# Substitutions in an antibody Fv designed against a Pseudomonas LexA repressor DNA-binding domain-containing protein

Target, a LexA repressor DNA-binding domain-containing protein from Pseudomonas: MQMQTKNELTPVQAETLAFIAEYRKKNGYSATVAEMAKAADVNGNAISGRITTMIKKGAITKTPGIARSIRPVLR

Starting Fv, with the heavy and light chains each numbered sequentially: VH: QVQLQESGAGLVKPSETLSLTCGVAGGLEDDAVWSWIRQPPGKGLEWIGEISERERINYNPSLKSRVTISVDTSKSQFSLKLSSVTAADTAVYYCARHDDDVETRSLTVYWGQGTLVTVSS VL: DIQMTQSPSILSASVGDRVTITCRASQSIRGALAWYQQKPGKAPTLVIYDADNLASGVPSRFSGTESGTEFTLTISSLQPDDFATYYCQQYGSTSATFGQGTKLEIK

The two are predicted to dock like this:
């Protein structure tokens, strides 16, 4: 049995990170929350919760007030 | 500071359309998820629907045939229309906004103060 | 559509008690569950999001858990300010659904 540390991503967070990275690679710009929600077939609040926690865990970053600014933290 | 304010007629006649707007100080943000929720007096909360980033709309299936949520970007307003109302639609109506707060690294949900809409002849 | 069954409907407890409120989802919601607190005449306030994440400004005596489709809100030592109605809300699909609510009454 493996205990999850405070910095490990949950399965849904890992899926979301993969989508963020692949979307940027394919399109050259960041996905919006609405595009993430559509791809995952969930409401926007589900994505907002994941994004908030993923920022707290240091997996992604966002520039407040700037559209399409959600991106992986590289390193 | 984010401030939400519901407005609209407080009294609506049966069979007519309930119409509310949510005014947003500081304008609409592209990344926001906006919701309408209602609560009949003395009863529980009921989600009406949401709009994500001005474009993706989801409705409560039990209300979907009667509800329209929309955004007017020129007025920074988020709106609800509910058609063919009955006394069962009497409730306090709330608008809400889900925000991640990068500085606090926490989710914040801003709620309006609520507005009572009464359906009565 | 996902239904939420919240229990109990009314909970009476004393200051200092440990209390637990439960919500059960009719199908998997992959942890997409929030807990809200509402006092009479006021809008709800967020307590927990994504099953176990404490919202900003919420005292550490509040905690949430997930086991399959069963979710709990626990208050480890009930305070007078905790008297309120509590709602869970799932958001693990394209819709969102509130539980029926639990009125927490302090003896």
């Amino acid at each position: 049995m493996q205990m999850q540390t405070k910095n490990e991503l949950t399965p849904v967070q890992a899926e979301t990170l993969a989508f963020i990275a692949e979307y940027r690679k394919k399109n050259g710009y960041s996905a919006t929350v609405a595009e993430m929600a559509k791809a995952a077939d969930v409401n926007g609040n589900a994505i907002s919760g994941r994004i908030t926690t993923m920022i707290k865990k240091g997996a992604i970053t966002k520039t407040p007030g700037i559209a399409r600014s959600i991106r992986p933290v590289l390193r | 500071q984010v401030q939400l304010q519901e407005s609209g007629a407080g009294l609506v006649k049966p069979s007519e359309t309930l119409s509310l707007t949510c005014g947003v100080a500081g304008g609409l943000e592209d990344d926001a998820v906006w919701s309408w929720i209602r609560q009949p007096p003395g009863k529980g909360l009921e989600w009406i629907g949401e709009i994500s980033e001005r474009e993706r709309i989801n409705y409560n299936p039990s209300l979907k045939s009667r509800v329209t949520i929309s955004v007017d970007t020129s007025k920074s307003q988020f709106s609800l229309k509910l058609s063919s109302v009955t006394a069962a639609d009497t409730a306090v109506y709330y608008c809400a906004r889900h925000d991640d707060d990068v500085e606090t690294r926490s989710l914040t949900v801003y709620w309006g103060q609520g507005t009572l809409v009464t359906v009565s002849s | 559509d996902i239904q939420m069954t919240q229990s109990p409907s009314i909970l009476s407890a004393s200051v200092g008690d440990r209390v637990t409120i439960t919500c059960r989802a009719s199908q998997s919601i992959r942890g997409a569950l929030a807990w809200y607190q509402q006092k009479p005449g006021k809008a709800p306030t967020l307590v927990i999001y994504d099953a176990d994440n404490l919202a900003s400004g919420v005292p550490s005596r509040f905690s949430g858990t997930e086991s399959g489709t069963e979710f709990t809100l626990t208050i480890s030592s009930l305070q007078p300010d905790d008297f309120a109605t509590y709602y869970c809300q799932q958001y693990g699909s394209t819709s969102a659904t509130f539980g029926q609510g639990t009125k927490l009454e302090i003896k």

All structures and outcomes here are computed predictions, with no laboratory measurement behind them.

## Light p.Tyr91Thr

If light p.Tyr91Thr is made in the starting design, which is the initial reference, binding is predicted to improve greatly. In CDR-L3, the tyrosine lies against target Asn45 and Ala46, and its backbone hydrogen-bonds to target Asn43. Threonine keeps that packing, extends it to Asn43 and bonds to that residue backbone to backbone. Elsewhere, target Asn45 gains contact with heavy Val33 and a hydrogen bond with heavy Ser35, while light Tyr49 reaches target Gly49.

These gains suggest that removing the bulky phenol ring lets the target sit closer to both chains. This mutant becomes the reference.

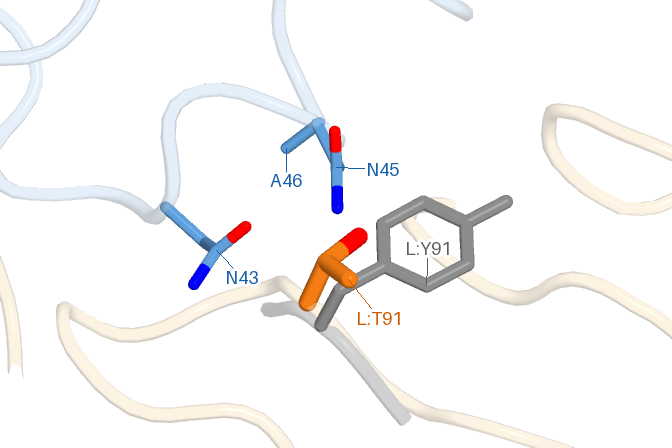
Light p.Tyr91Thr, with the old side chain in gray, the new one in orange and target Asn43, Asn45 and Ala46 in blue. In every panel, a dashed line is a polar contact in that particular model; the text goes by what most predictions agree on, which may be fewer bonds.

## Heavy p.Ser52Val

With heavy p.Ser52Val applied, modelled binding is enhanced. The CDR-H2 serine rests on target Ala34, whereas valine also covers target Val33 and Gly44. Light Ser95 gains a backbone hydrogen bond to target Asn43. Against this, heavy Ser35 and Arg56 lose their hydrogen bonds to target Asn45 and the Val42 backbone, respectively, and heavy Leu107 leaves target Thr52.

A branched hydrocarbon probably suits this small nonpolar patch better than a hydroxyl, which is costly to bury without a partner. The substitution joins light Thr91 in the reference.

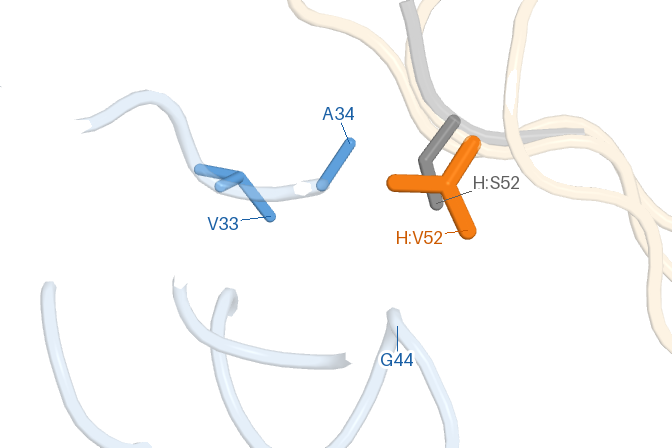
Heavy p.Ser52Val beside target Val33, Ala34 and Gly44.

## Light p.Thr94His

The light p.Thr94His mutant is predicted to bind less tightly than the reference. In CDR-L3, threonine lies against target Asp41 and hydrogen-bonds through its backbone to target Asn43. Histidine retains the bond but gives up the Asp41 contact, and neighbouring light Ser95 loses its own backbone bond to Asn43. The imidazole ring may fit this spot less well than a compact, branched side chain. Threonine is retained.

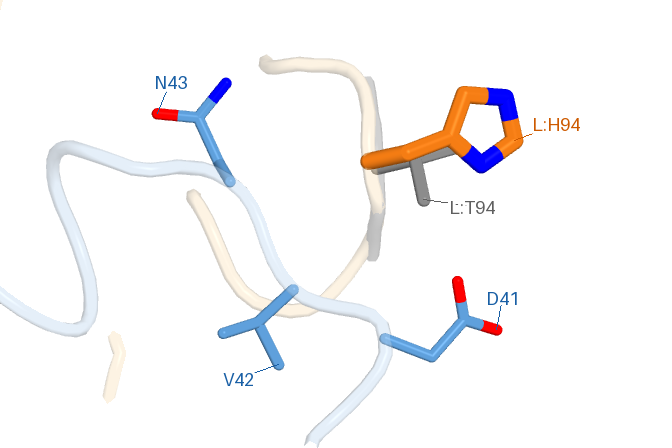
Light p.Thr94His with target Asp41, Val42 and Asn43.

## Heavy p.Leu107Asp

For the heavy p.Leu107Asp mutant, computed affinity falls relative to the reference. The CDR-H3 leucine sits against target Ser48, but aspartate only grazes target Ser48, Gly49 and Thr52. The backbone bond from light Ser95 to target Asn43 also disappears. A likely explanation is that the shorter side chain sacrifices packing while placing a charge beside an uncharged stretch of helix. The substitution is not carried forward.

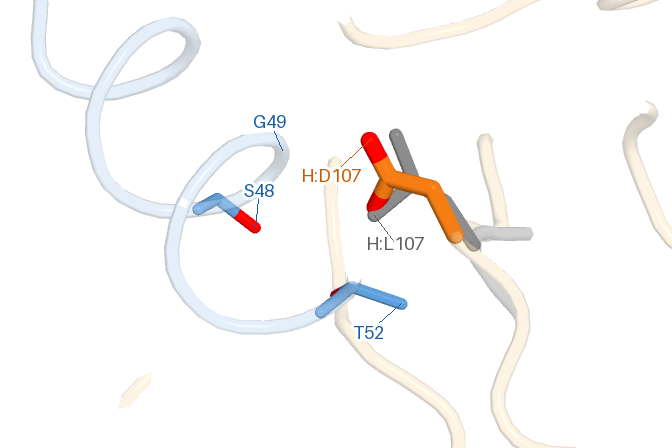
Heavy p.Leu107Asp with target Ser48, Gly49 and Thr52.

## Heavy p.Glu29Gln

If heavy p.Glu29Gln is introduced, binding is expected to be essentially untouched. This CDR-H1 glutamate makes only glancing contact with target Gly65, and glutamine has no consistent partner on the target. Removing a charge at the rim, where it forms no salt bridge with the target, appears to matter little. The reference keeps glutamate.

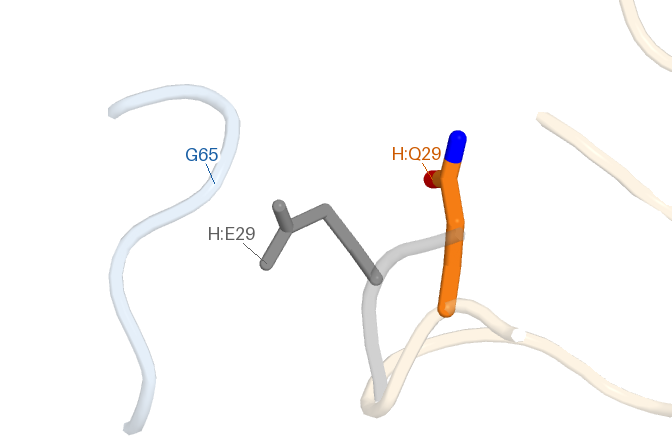
Heavy p.Glu29Gln with target Gly65.

## Heavy p.Arg105His and light p.Thr91His

With heavy p.Arg105His and light p.Thr91His applied together, predicted binding is maintained. In CDR-H3, histidine leans on target Lys56 as arginine does. In CDR-L3, histidine keeps the packing against target Asn43 and Ala46 and adds Asn45, which threonine does not contact in the current reference. Light residues 91 and 95 both lose their backbone bonds to target Asn43, while light Ala32 gains contact with target Ala46.

Extra packing may offset the lost bonds, although the effects of the paired substitutions cannot be separated. Neither is adopted.

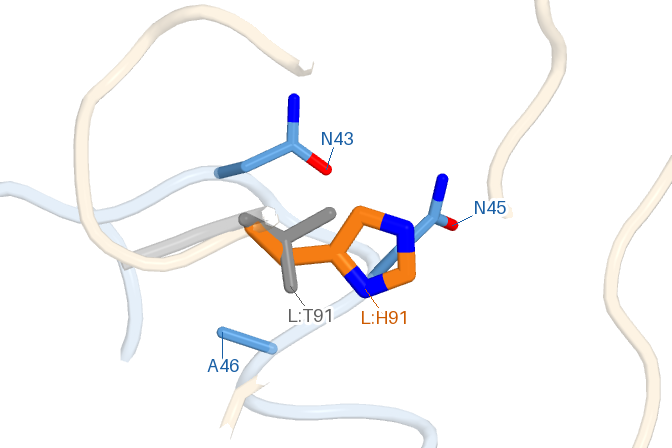
Light p.Thr91His with target Asn43, Asn45 and Ala46.

## Light p.Ser93Asn and p.Ser95Asn

The mutant carrying light p.Ser93Asn and p.Ser95Asn is modelled to bind about as tightly as the reference. Both CDR-L3 serines hydrogen-bond to target Asn43 through their backbones, and both asparagines do the same. Because main-chain atoms make these bonds, the side chains can plausibly vary as long as the loop keeps its shape. The serines stay.

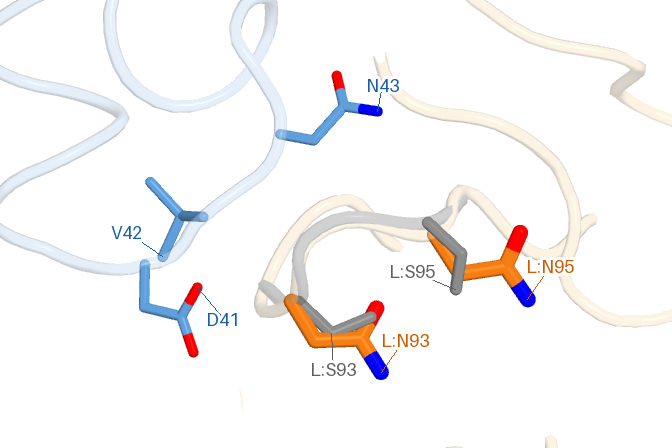
Light p.Ser93Asn and p.Ser95Asn alongside target Asp41, Val42 and Asn43.

## Heavy p.Val102Glu

For the heavy p.Val102Glu mutant, predicted affinity stays level with the reference. This CDR-H3 valine contacts Lys62 and Pro64 in a target loop, and glutamate keeps only Pro64. No salt bridge forms with the lysine, a reminder that nearby opposite charges do not necessarily pair. Valine is retained.

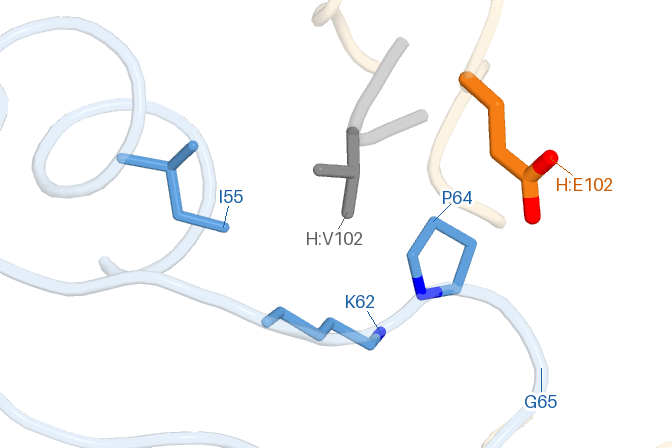
Heavy p.Val102Glu with target Ile55, Lys62, Pro64 and Gly65.

## Light p.Asp50Val

If light p.Asp50Val is made, binding is predicted to be severely compromised. The CDR-L2 aspartate lies over target Gly49 and hydrogen-bonds to target Thr53. Valine touches both, but its side chain cannot form the bond. Light Asn53 also loses its hydrogen bond and packing with target Thr53, and light Tyr49 trades contact with target Gly49 for Thr53. Farther away, light Thr94 gains contact with target Val42.

The target threonine's hydroxyl seems to need polar partners, for which added nonpolar contact is a poor replacement. The reference keeps aspartate.

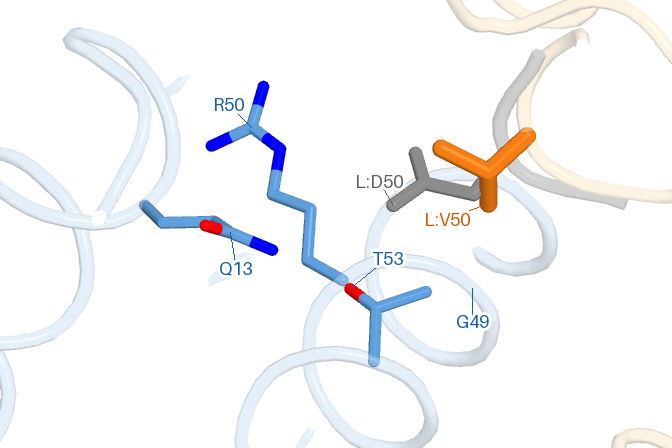
Light p.Asp50Val with target Gln13, Gly49, Arg50 and Thr53.

## Light p.Tyr49Trp and p.Gly92Val

With light p.Tyr49Trp and p.Gly92Val applied, expected binding is sharply reduced. In the reference, the framework tyrosine covers target Gly49 and Thr52, and the CDR-L3 glycine just brushes target Asp41 and Val42. The mutant cannot be placed reliably on the target, so there are no new contacts to explain the result. Both substitutions add bulk, and replacing glycine also restricts the backbone, so either or both could be responsible. Neither is carried forward.

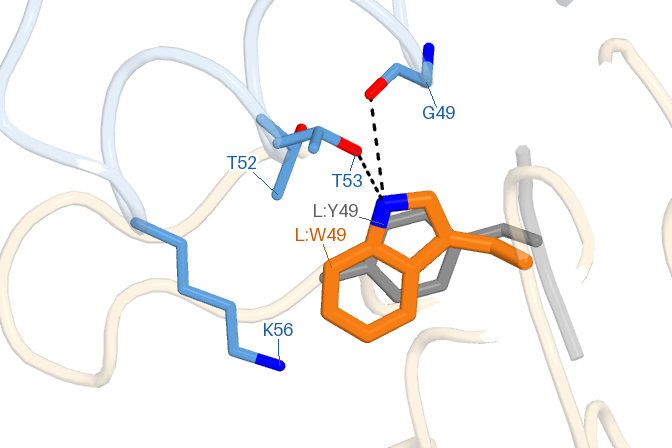
Light p.Tyr49Trp with target Gly49, Thr52, Thr53 and Lys56.

## Heavy p.Val102Tyr

The heavy p.Val102Tyr mutant is computed to bind roughly as tightly as the reference. Tyrosine preserves the valine's contacts with target Lys62 and Pro64, and nearby heavy Asp100 gains a hydrogen bond to target Thr52. This part of CDR-H3 apparently has room for an aromatic ring, but the ring and the added bond bring no clear net benefit. The reference is unchanged.

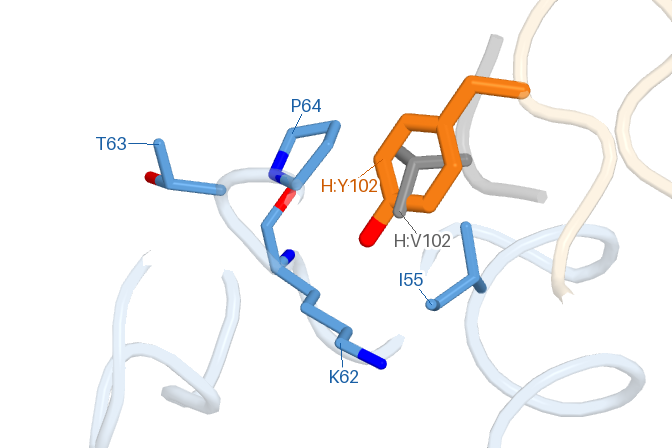
Heavy p.Val102Tyr with target Ile55, Lys62, Thr63 and Pro64.

## Light p.Thr94Val

For the light p.Thr94Val mutant, modelled affinity holds level with the reference. Valine has nearly the shape of threonine and keeps both the packing against target Asp41 and the backbone bond to target Asn43.

Light Ser95 loses its bond to Asn43, as it does with histidine at light position 94, so that loss alone is unlikely to explain the histidine result. The comparison points instead to a compact, branched shape that reaches Asp41, with the hydroxyl being dispensable. Threonine remains in place.

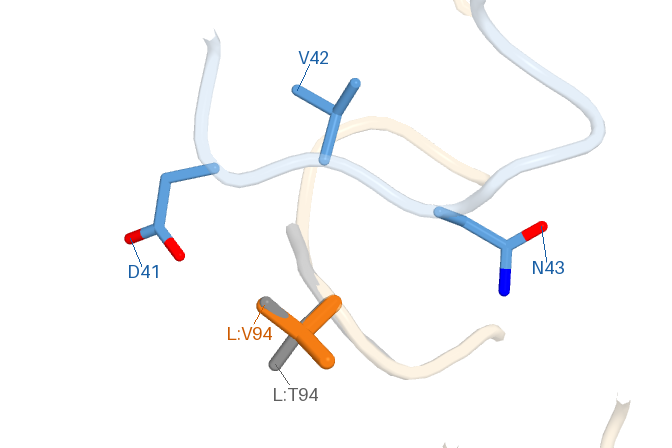
Light p.Thr94Val with target Asp41, Val42 and Asn43.

## Heavy p.Ser106Ala and p.Leu107Met

If heavy p.Ser106Ala and p.Leu107Met are combined, binding is expected to remain much the same. At CDR-H3 position 106, serine and alanine alike only skim target Thr52. Methionine keeps the leucine's contact with target Ser48 and extends to target Gly49. Taken with the aspartate mutant, this suggests that heavy position 107 prefers a sizeable nonpolar side chain, although methionine is not tested alone. Neither substitution is kept.

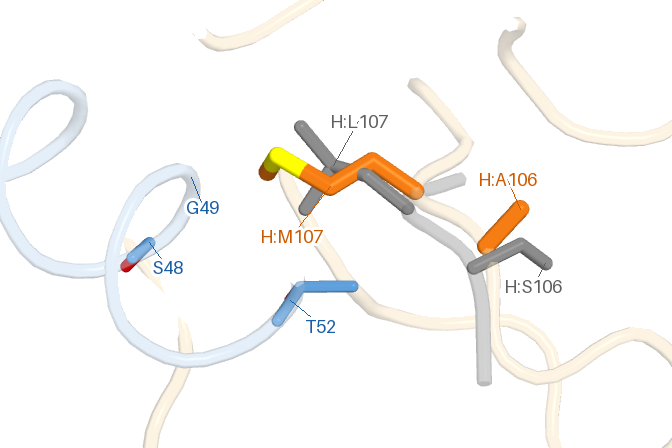
Heavy p.Ser106Ala and p.Leu107Met with target Ser48, Gly49 and Thr52.

## Heavy p.Glu53Asp and p.Asp100Ile

With heavy p.Glu53Asp and p.Asp100Ile applied, predicted binding is enhanced. The CDR-H2 glutamate hydrogen-bonds to target Thr32 and to the backbones of target Val33 and Ala34, against which it also packs. The shorter aspartate retains only marginal contact with Thr32 and Ala34. Heavy Asp31, however, now bonds to the target Val33 backbone and lies against target Val33 and Lys62. In CDR-H3, isoleucine gives up the aspartate's salt bridge to target Lys62 but still touches that residue and adds target Ser48 and Ile51.

The new nonpolar packing may outweigh the lost salt bridge, with heavy Asp31 partly taking over the glutamate's role. Neither substitution is tested alone, so the gain belongs to the pair. Both enter the reference.

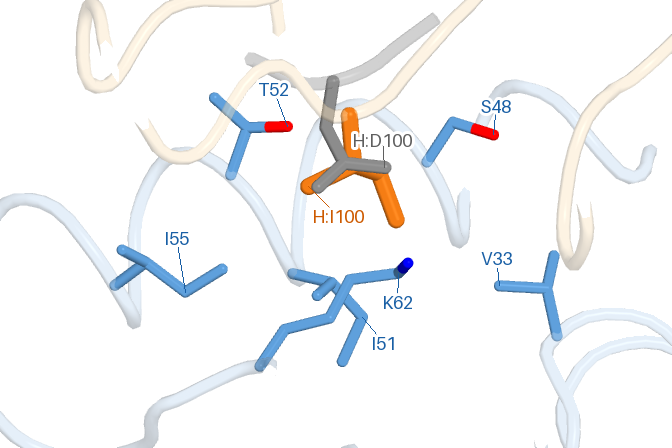
Heavy p.Asp100Ile with target Val33, Ser48, Ile51, Thr52, Ile55 and Lys62.

## Heavy p.Val102Ile

The heavy p.Val102Ile mutant is predicted to bind about as tightly as the updated reference. Valine here contacts only target Lys62, whereas isoleucine also reaches target Ile55 and Pro64. As with glutamate and tyrosine, the contacts change with little consequence, which suggests a permissive position. Valine is retained.

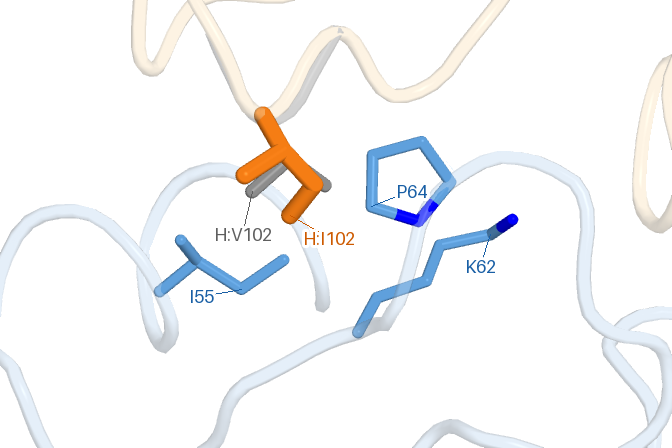
Heavy p.Val102Ile with target Ile55, Lys62 and Pro64.

## Light p.Tyr91Thr with heavy p.Ser52Val, p.Glu53Asp and p.Asp100Ile

The best design overall carries these four substitutions. It is predicted to bind far better than the starting Fv, and its interface is modelled with confidence.

Final Fv: VH: QVQLQESGAGLVKPSETLSLTCGVAGGLEDDAVWSWIRQPPGKGLEWIGEIVDRERINYNPSLKSRVTISVDTSKSQFSLKLSSVTAADTAVYYCARHDIDVETRSLTVYWGQGTLVTVSS VL: DIQMTQSPSILSASVGDRVTITCRASQSIRGALAWYQQKPGKAPTLVIYDADNLASGVPSRFSGTESGTEFTLTISSLQPDDFATYYCQQTGSTSATFGQGTKLEIK

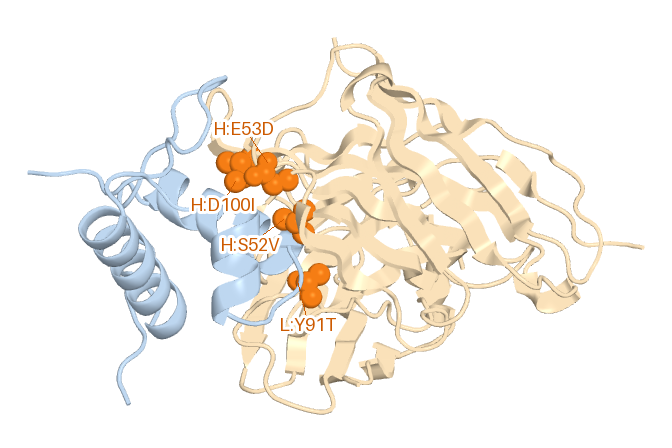
The whole final complex, with the target in pale blue, the Fv in pale orange and the side chains that differ from the start as orange spheres.

## What the predictions favor

The predictions favor a close fit around target Asn43 to Ala46. Light Thr91, Ser93 and Ser95 hold Asn43 through their backbones, heavy Glu50 bonds to target Asn43 and Gly44, and heavy His98 bonds to target Asn45. Light position 91 does much better with threonine than with tyrosine, and light position 94 suits a compact, branched threonine or valine.

Nonpolar side chains are favored at heavy position 52, against target Val33, Ala34 and Gly44, and at heavy position 107, against target Ser48. Isoleucine at heavy position 100, beside target Ile51, is favored in combination with heavy Asp53. Target Thr53 instead calls for hydrogen-bonding partners, supplied by light Asp50 and Asn53. Salt bridges link heavy Asp31, heavy Arg56 and light Arg30 to target Lys62, Asp41 and Glu15, respectively, though their contributions are untested. Heavy positions 29 and 102 tolerate the substitutions tried without benefiting from them.

The predictions argue against a nonpolar replacement for light Asp50, a negative charge at heavy position 107, histidine at light position 94, and added bulk at light positions 49 and 92 together.